Scientist: A leucine on a target helix sits at the heart of this site, with the nanobody's CDR1 and CDR3 gathered around it. The target is the DNA mimic protein DMP19 C-terminal domain-containing protein from Paenibacillus.

Its sequence is: MLEQVSDSKRYKGEIKIIFSKDYIFQRYDTDREKISEMLIAMSRNNRTFESLNESERTLSLACRLDGEIGNGGLSQYFLNSEGVYIEETIKCLQSLNAHEHRKIFDQASTAYLSNEDEETKYKYWSDLTEKYDRIDYNLIYKLLIEFVRNHWNDFE

The starting nanobody is: QVQLQESGGGLVQAGGSLRLSCAASGYTFSTSTMGWYRQAPGKEREFVAAISFVGSTRYADSVKGRFTISRDNAKNTVYLQMNSLKPEDTAVYYCAAYDTSGPVKVYWGQGTQVTVSS

Structure prediction before any mutation:
Amino acid sequence: MLEQVSDSKRYKGEIKIIFSKDYIFQRYDTDREKISEMLIAMSRNNRTFESLNESERTLSLACRLDGEIGNGGLSQYFLNSEGVYIEETIKCLQSLNAHEHRKIFDQASTAYLSNEDEETKYKYWSDLTEKYDRIDYNLIYKLLIEFVRNHWNDFE
Amino acid sequence: QVQLQESGGGLVQAGGSLRLSCAASGYTFSTSTMGWYRQAPGKEREFVAAISFVGSTRYADSVKGRFTISRDNAKNTVYLQMNSLKPEDTAVYYCAAYDTSGPVKVYWGQGTQVTVSS
Repeated sequence: MLEQVSDSKRYKGEIKIIFSKDYIFQRYDTDREKISEMLIAMSRNNRTFESLNESERTLSLACRLDGEIGNGGLSQYFLNSEGVYIEETIKCLQSLNAHEHRKIFDQASTAYLSNEDEETKYKYWSDLTEKYDRIDYNLIYKLLIEFVRNHWNDFE
Repeated sequence: QVQLQESGGGLVQAGGSLRLSCAASGYTFSTSTMGWYRQAPGKEREFVAAISFVGSTRYADSVKGRFTISRDNAKNTVYLQMNSLKPEDTAVYYCAAYDTSGPVKVYWGQGTQVTVSS
């Protein structure tokens, strides 16, 4: 695409194509595709999570949560995240109006922070993962799209 | 910079009630999960209850139905209402605050003694 060349950067002899939000929303049809491409664009210049603005962090944290739960449940989420950004993830889910997702994650996080035994936590997280899986599979992506549109100027 | 001050401990007869308070300072407390732990002589510190900044609660099985955790975010204070106290509840009770902005860190108060006589 010739338009993609205008957005490219040369870095150590490589060309990296960075799609704009306008191109992404025009080019891709599904909410999932749009959000996936937004996440790719946000990784430009090897940006760290700490360099992301609040709206960008919302996409990053919500998608990490949903992806980890879908792949291996809440137990996988906590194994991989080690509890980093629990507070901010809850706030992100509130900003998305993802109320059922937030309630489940808040309950799971409160258990994670306790020093209760692993069997107790695993059983509880298994039950919560079943509840999470009953939520409409597409809902969080619909809410993310609404969030991006409402915070349009926070994205490149 | 996080400071936790417990109060409300004391001596009470079995079957009685006590209300513990923990006053917190530092703006990170208004958005933190808070909890109560206890430590009896010769035992490890054990989880009692926790409350998230949005109000979700969790209790150890040994205290469910007898203890209630609550918080007042305007006063930066967490409470533990302890009913139907048993001698087995005798311990030093510690307030805890969780910092989850990075790897989880726990901040502890100095503790308050609860003694339940038979």

Colleague: Every structure and binding effect here comes from computation, not experiment. Numbering runs sequentially along each chain, without an antibody scheme.

Scientist: Binder Thr31 and Phe53 rest against target Glu87 and Lys91, with Phe53 also reaching Ile90. Binder Thr100 pairs backbones with target Tyr85 and touches Ile86 and Leu113. Does combining T31Q, F53H and T100F improve, impair or maintain binding?

Colleague: It likely impairs it severely, and no reliable pose emerges. Phenylalanine may crowd the backbone pairing, but no single mutation can be blamed.

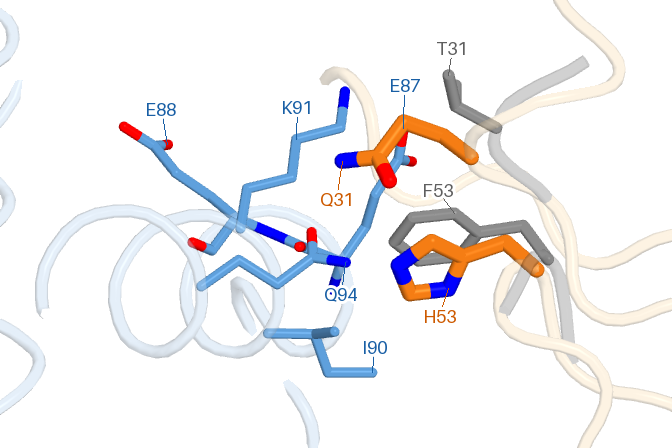
F53H and T31Q are overlaid on the earlier pose near target Glu87, Ile90 and Lys91, with old side chains gray, new ones orange and target residues blue. Dashes in these pictures mark polar contacts in a single prediction; the discussion ignores those that don't recur across predictions.

Scientist: Binder Thr31 touches target Glu87 and Lys91, and binder Val54 touches target Asp106. True or false: a variant with T31N and V54A binds about as well as the start?

Colleague: False; it is predicted to bind better and becomes the running best. Asn31 hydrogen-bonds to Lys91, Ala54 only grazes the target, and binder Ser56 settles against target Asp106 and Gln107. Either the new bond or the smaller side chain could be helping.

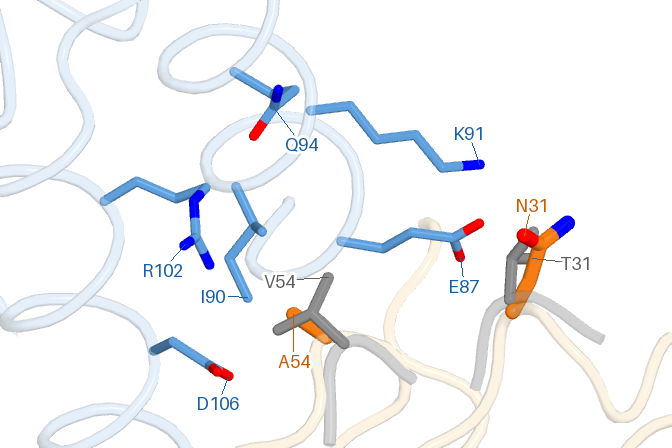
V54A and T31N appear with target Glu87, Lys91 and Asp106.

Scientist: Binder Thr57, in CDR2, has no lasting target contact. Is binding lower or higher after T57I?

Colleague: Higher, by prediction, so it is kept. Ile57 also stays clear, but hydrogen bonds appear from binder Asn31, Ser56 and Thr100 to target Glu87, Thr110 and Ile86, respectively. The effect may be indirect, through loop positioning.

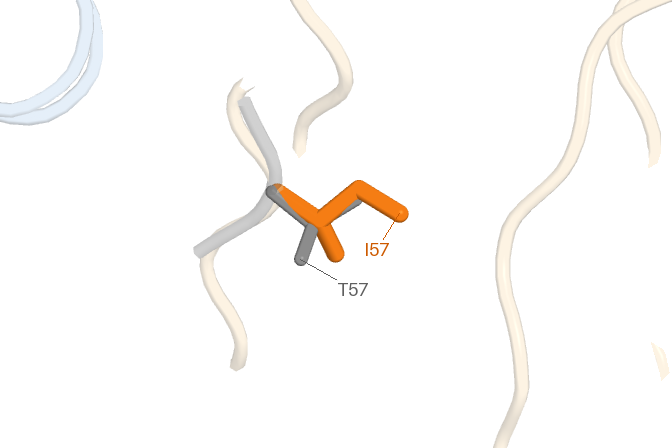
T57I is shown with no target residue close enough to draw.

Scientist: Binder Arg58 forms a salt bridge with target Glu116 and touches Ala111 and Tyr124. Binder Tyr98 lies against target Leu113 and bonds to its backbone. Is a variant with R58L and Y98E a stronger binder?

Colleague: No, it is predicted to be far weaker, with no dependable pose. Leucine cannot form the salt bridge, and glutamate puts charge beside a nonpolar side chain. Either could be costly.

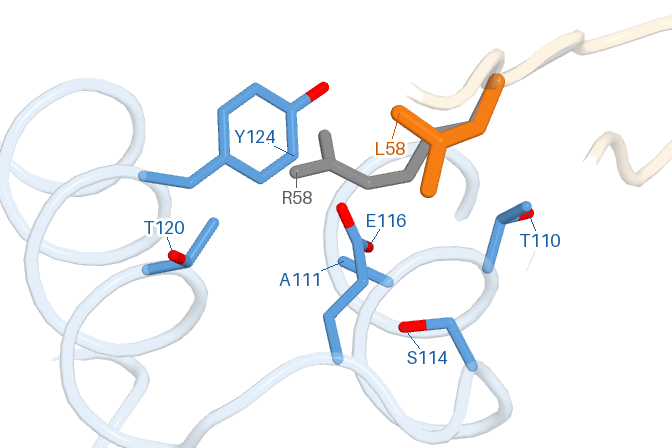
R58L is overlaid on the earlier pose near target Ala111, Glu116 and Tyr124.

Scientist: Binder Arg58 therefore keeps its salt bridge. Binder Asn31 bonds to target Glu87 and Lys91, while binder Asp99 sits near the like-charged Glu87. What is your estimate for N31S, R58Y and D99R together?

Colleague: They likely improve binding, and all carry forward. Tyr58 lies across target Thr110, Ala111, Ser114, Glu116 and Tyr124, hydrogen-bonding to Glu116. Ser31 only brushes Glu87, and Arg99 makes no stable contact. Broader packing or relief of charge repulsion could explain the gain.

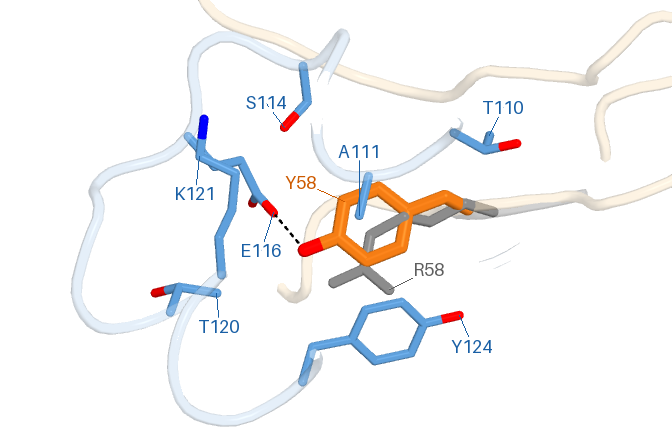
R58Y appears with target Thr110, Ala111, Ser114, Glu116 and Tyr124.

Scientist: Binder Ala50 grazes target Thr110, and binder Ala54 grazes target Ile90, Arg102 and Asp106. True or false: A50L with A54H binds about as well as the running best?

Colleague: True in the prediction, so neither is kept. Leu50 reaches target Leu113 and Ser114, and His54 meets Ile90 and Asp106. However, binder Phe53 loses its packing and binder Ser56 loses a backbone bond, so gains and losses may cancel.

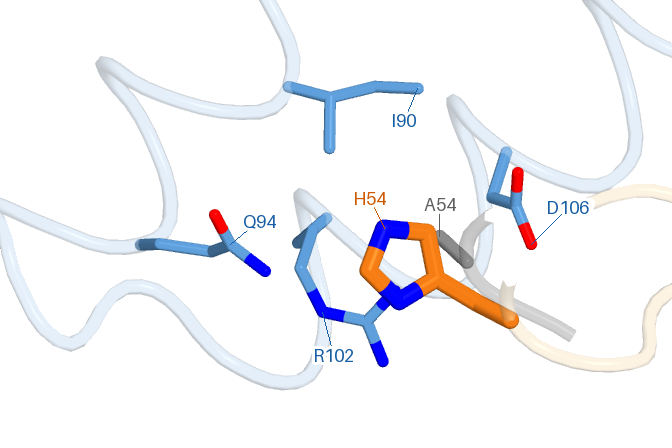
A54H appears with target Ile90, Arg102 and Asp106.

Scientist: Binder Phe53 leans on target Glu87 and Ile90. Is binding lower or higher after F53P?

Colleague: Neither; predicted binding is essentially the same, and phenylalanine stays. Proline makes no lasting contact, and the binder framework trades its contacts with target Asn115 for a bond to Ser114. The ring seems dispensable.

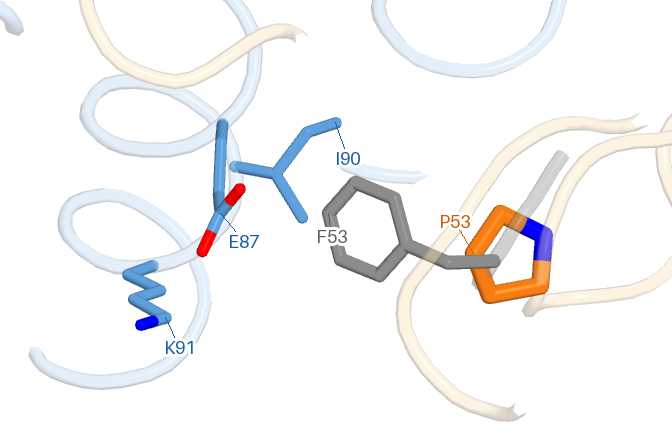
F53P appears with target Glu87, Ile90 and Lys91.

Scientist: Binder Thr28, in CDR1, has no regular partner on the target. Is the T28D variant a stronger binder?

Colleague: No, it is expected to bind about as well, and is set aside. Aspartate finds no partner either, so its charge is probably too distant to matter.

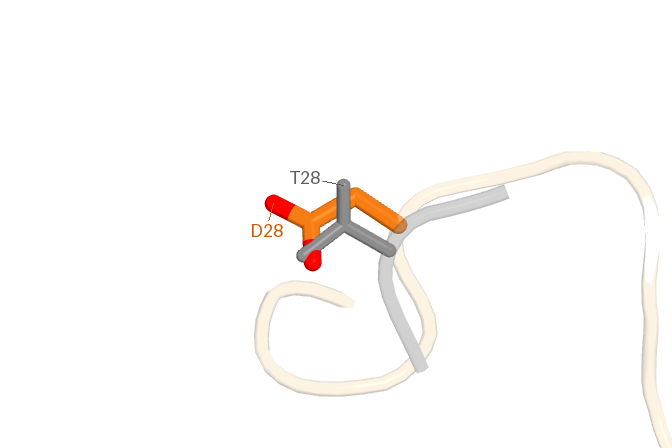
T28D is shown with no target residue within drawing range.

Scientist: In CDR3, the backbone of binder Gly102 hydrogen-bonds to target Glu88 and the backbone of Tyr85. Would G102L improve, impair or maintain binding?

Colleague: It likely impairs it greatly. Leucine touches target Val84 and Tyr85, but the glycine's bonds vanish, and binder Thr100 shifts its backbone pairing from target Ile86 and Glu87 to Tyr85. Lacking a side chain, glycine probably allows a close fit that leucine disrupts.

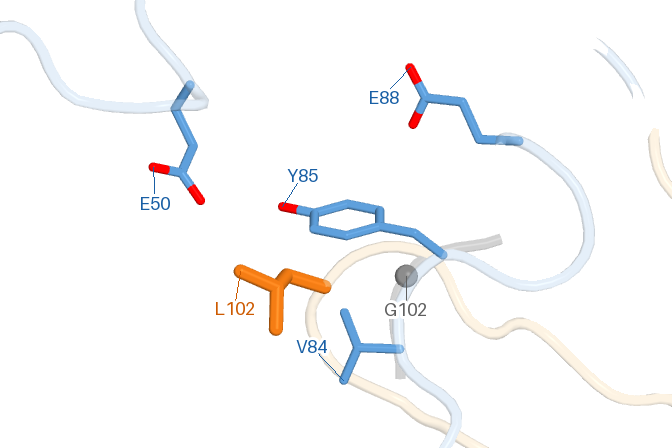
G102L appears with target Val84, Tyr85 and Glu88.

Scientist: Binder Gly55, in CDR2, just skims target Asp106. True or false: the G55Y variant and the running best bind about equally?

Colleague: True, as modelled, so glycine remains. Tyrosine also just skims Asp106, suggesting that its ring has room but little to hold.

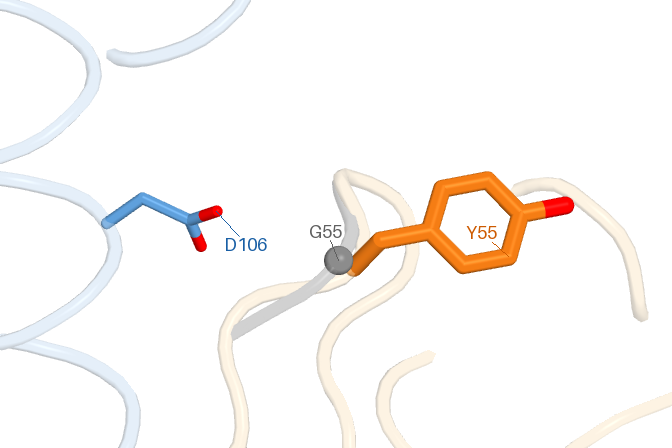
G55Y appears with target Asp106.

Scientist: Binder Ala54 lightly touches target Ile90, Arg102 and Asp106. Is binding lower or higher after A54R?

Colleague: Far lower, the prediction says, with no trustworthy pose. Histidine is tolerated here alongside A50L, so bulk alone is an incomplete explanation. Arginine's length and positive charge near target Arg102 may be the trouble.

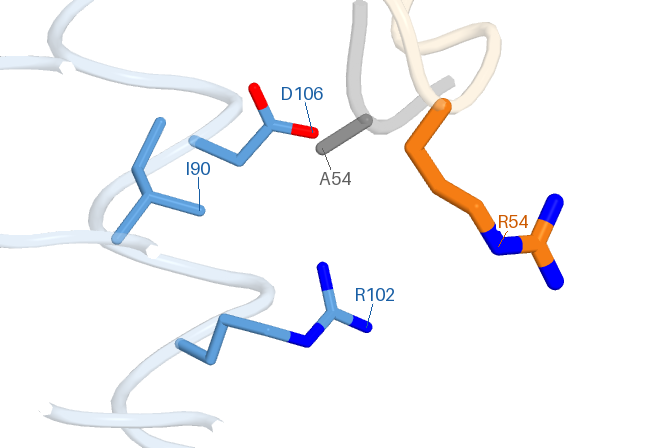
A54R is overlaid on the earlier pose near target Ile90, Arg102 and Asp106.

Scientist: Binder Tyr58 covers the patch around target Glu116, and binder Gly102 bonds to target Tyr85 and Glu88. Does Y58S with G102N make a stronger binder?

Colleague: No, a much weaker one by prediction, and its placement is uncertain. Serine gives up the ring, and asparagine may distort CDR3, but their effects cannot be separated.

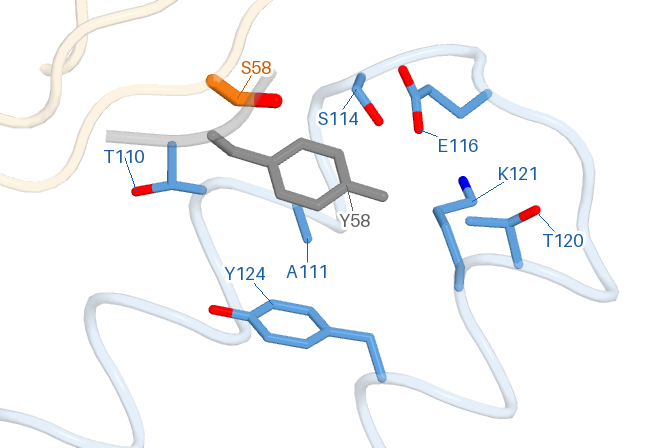
Y58S appears with target Thr110, Glu116 and Tyr124.

Scientist: Binder Ser56 nestles against target Asp106 and Gln107, hydrogen-bonding to both. How do you expect S56R to affect binding?

Colleague: It likely impairs it sharply, leaving no convincing pose. Arginine might seem a natural partner for aspartate, but it probably cannot fit where serine sits so close to the helix.

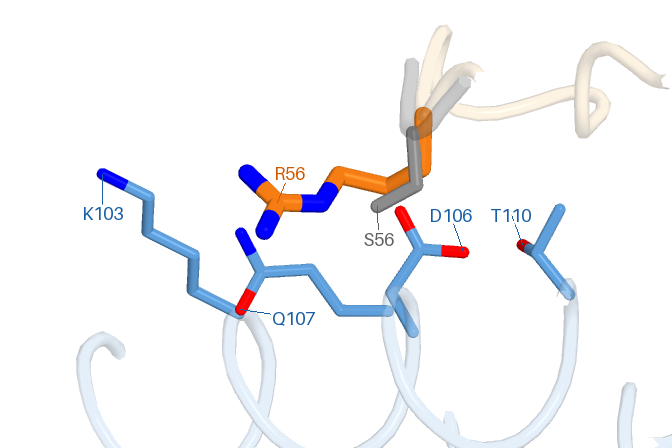
S56R is overlaid on the earlier pose near target Lys103, Asp106 and Gln107.

Scientist: Take S56R and G102L together, replacing the binder's partners for target Asp106 and Gln107, and for Tyr85 and Glu88. True or false: this variant roughly matches the running best?

Colleague: False; predicted binding is far worse. The nanobody lands elsewhere, with its Arg56 forming a salt bridge to target Glu37 and its Leu102 against target Ser43, Phe49 and Leu52. Each mutation is damaging alone, so the move probably reflects loss of the original fit.

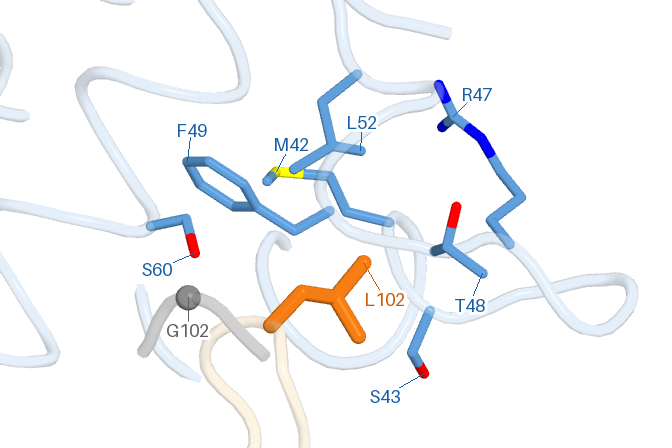
G102L appears near target Ser43, Phe49 and Leu52, with the old binder laid onto the new pose.

Scientist: Binder Tyr58 spans target Thr110, Ala111, Ser114, Glu116 and Tyr124. Is binding lower or higher after Y58I alone?

Colleague: Lower, as computed. Isoleucine keeps Thr110, Ala111 and Tyr124 but misses Ser114 and Glu116, suggesting that tyrosine's reach and hydroxyl matter. Framework bonds to target Asn115 also go, though F53P loses those without evident cost.

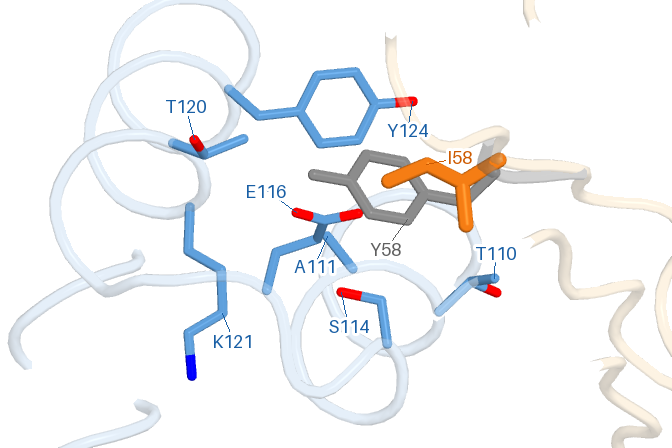
Y58I appears with target Ala111, Ser114, Glu116 and Tyr124.

Scientist: Binder Ser32, in CDR1, makes no persistent target contact. Is the S32L variant a stronger binder?

Colleague: Yes, it is predicted to be stronger, and it becomes the running best. Leucine makes no persistent contact either, so the contacts do not explain the gain.

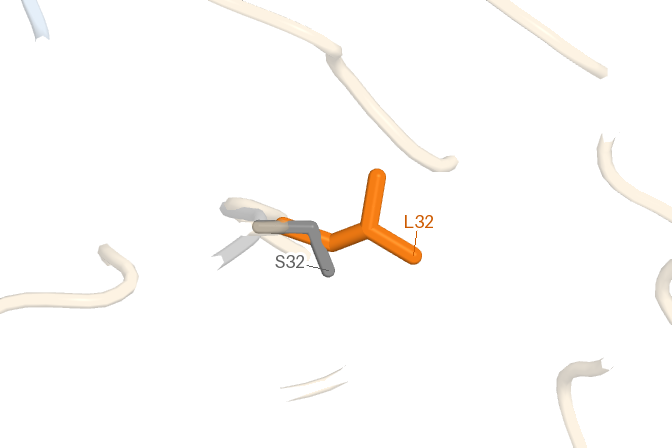
S32L is shown with no target residue near enough to draw.

Scientist: Which design is best overall?

Colleague: The one carrying T31S, S32L, V54A, T57I, R58Y and D99R relative to the start. It is predicted to bind far better than the start, with a confidently modelled interface.

Its sequence is: QVQLQESGGGLVQAGGSLRLSCAASGYTFSSLTMGWYRQAPGKEREFVAAISFAGSIYYADSVKGRFTISRDNAKNTVYLQMNSLKPEDTAVYYCAAYRTSGPVKVYWGQGTQVTVSS

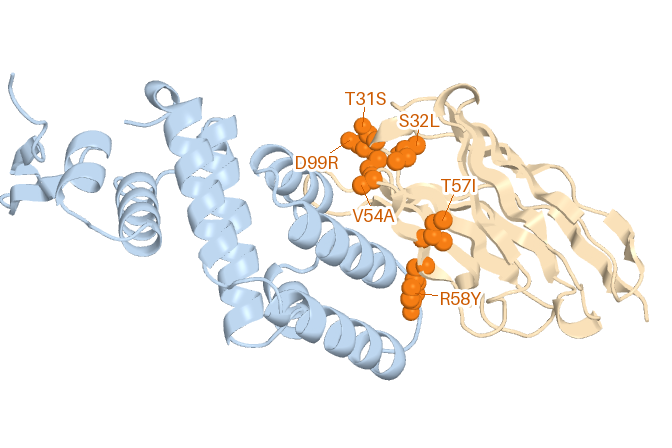
The whole final complex shows the target in pale blue and the binder in pale orange, with side chains that differ from the start as orange spheres.

Scientist: So what does this target want from a binder?

Colleague: The predictions favor a CDR3 that pairs backbones with target Tyr85 through Glu87, using binder Thr100 and a glycine at 102. Target Leu113 is surrounded by binder Thr33, Tyr98, Thr100 and Val104, while framework Tyr37, Arg45 and Phe47 meet the target loop around Asn115, though none of these is mutated alone. In CDR2, they favor small hydrogen-bonding serines at 52 and 56 against target Asp106, and a tyrosine at 58 that packs broadly and reaches target Glu116. Nonpolar residues at binder 32 and 57 are also favored, despite having no steady contact.

The predictions argue against arginine at binder 54 or 56, leucine at 102, and trading Tyr58 for a smaller side chain. Added packing seems a poor exchange when it disturbs the backbone hydrogen bonds of CDR3.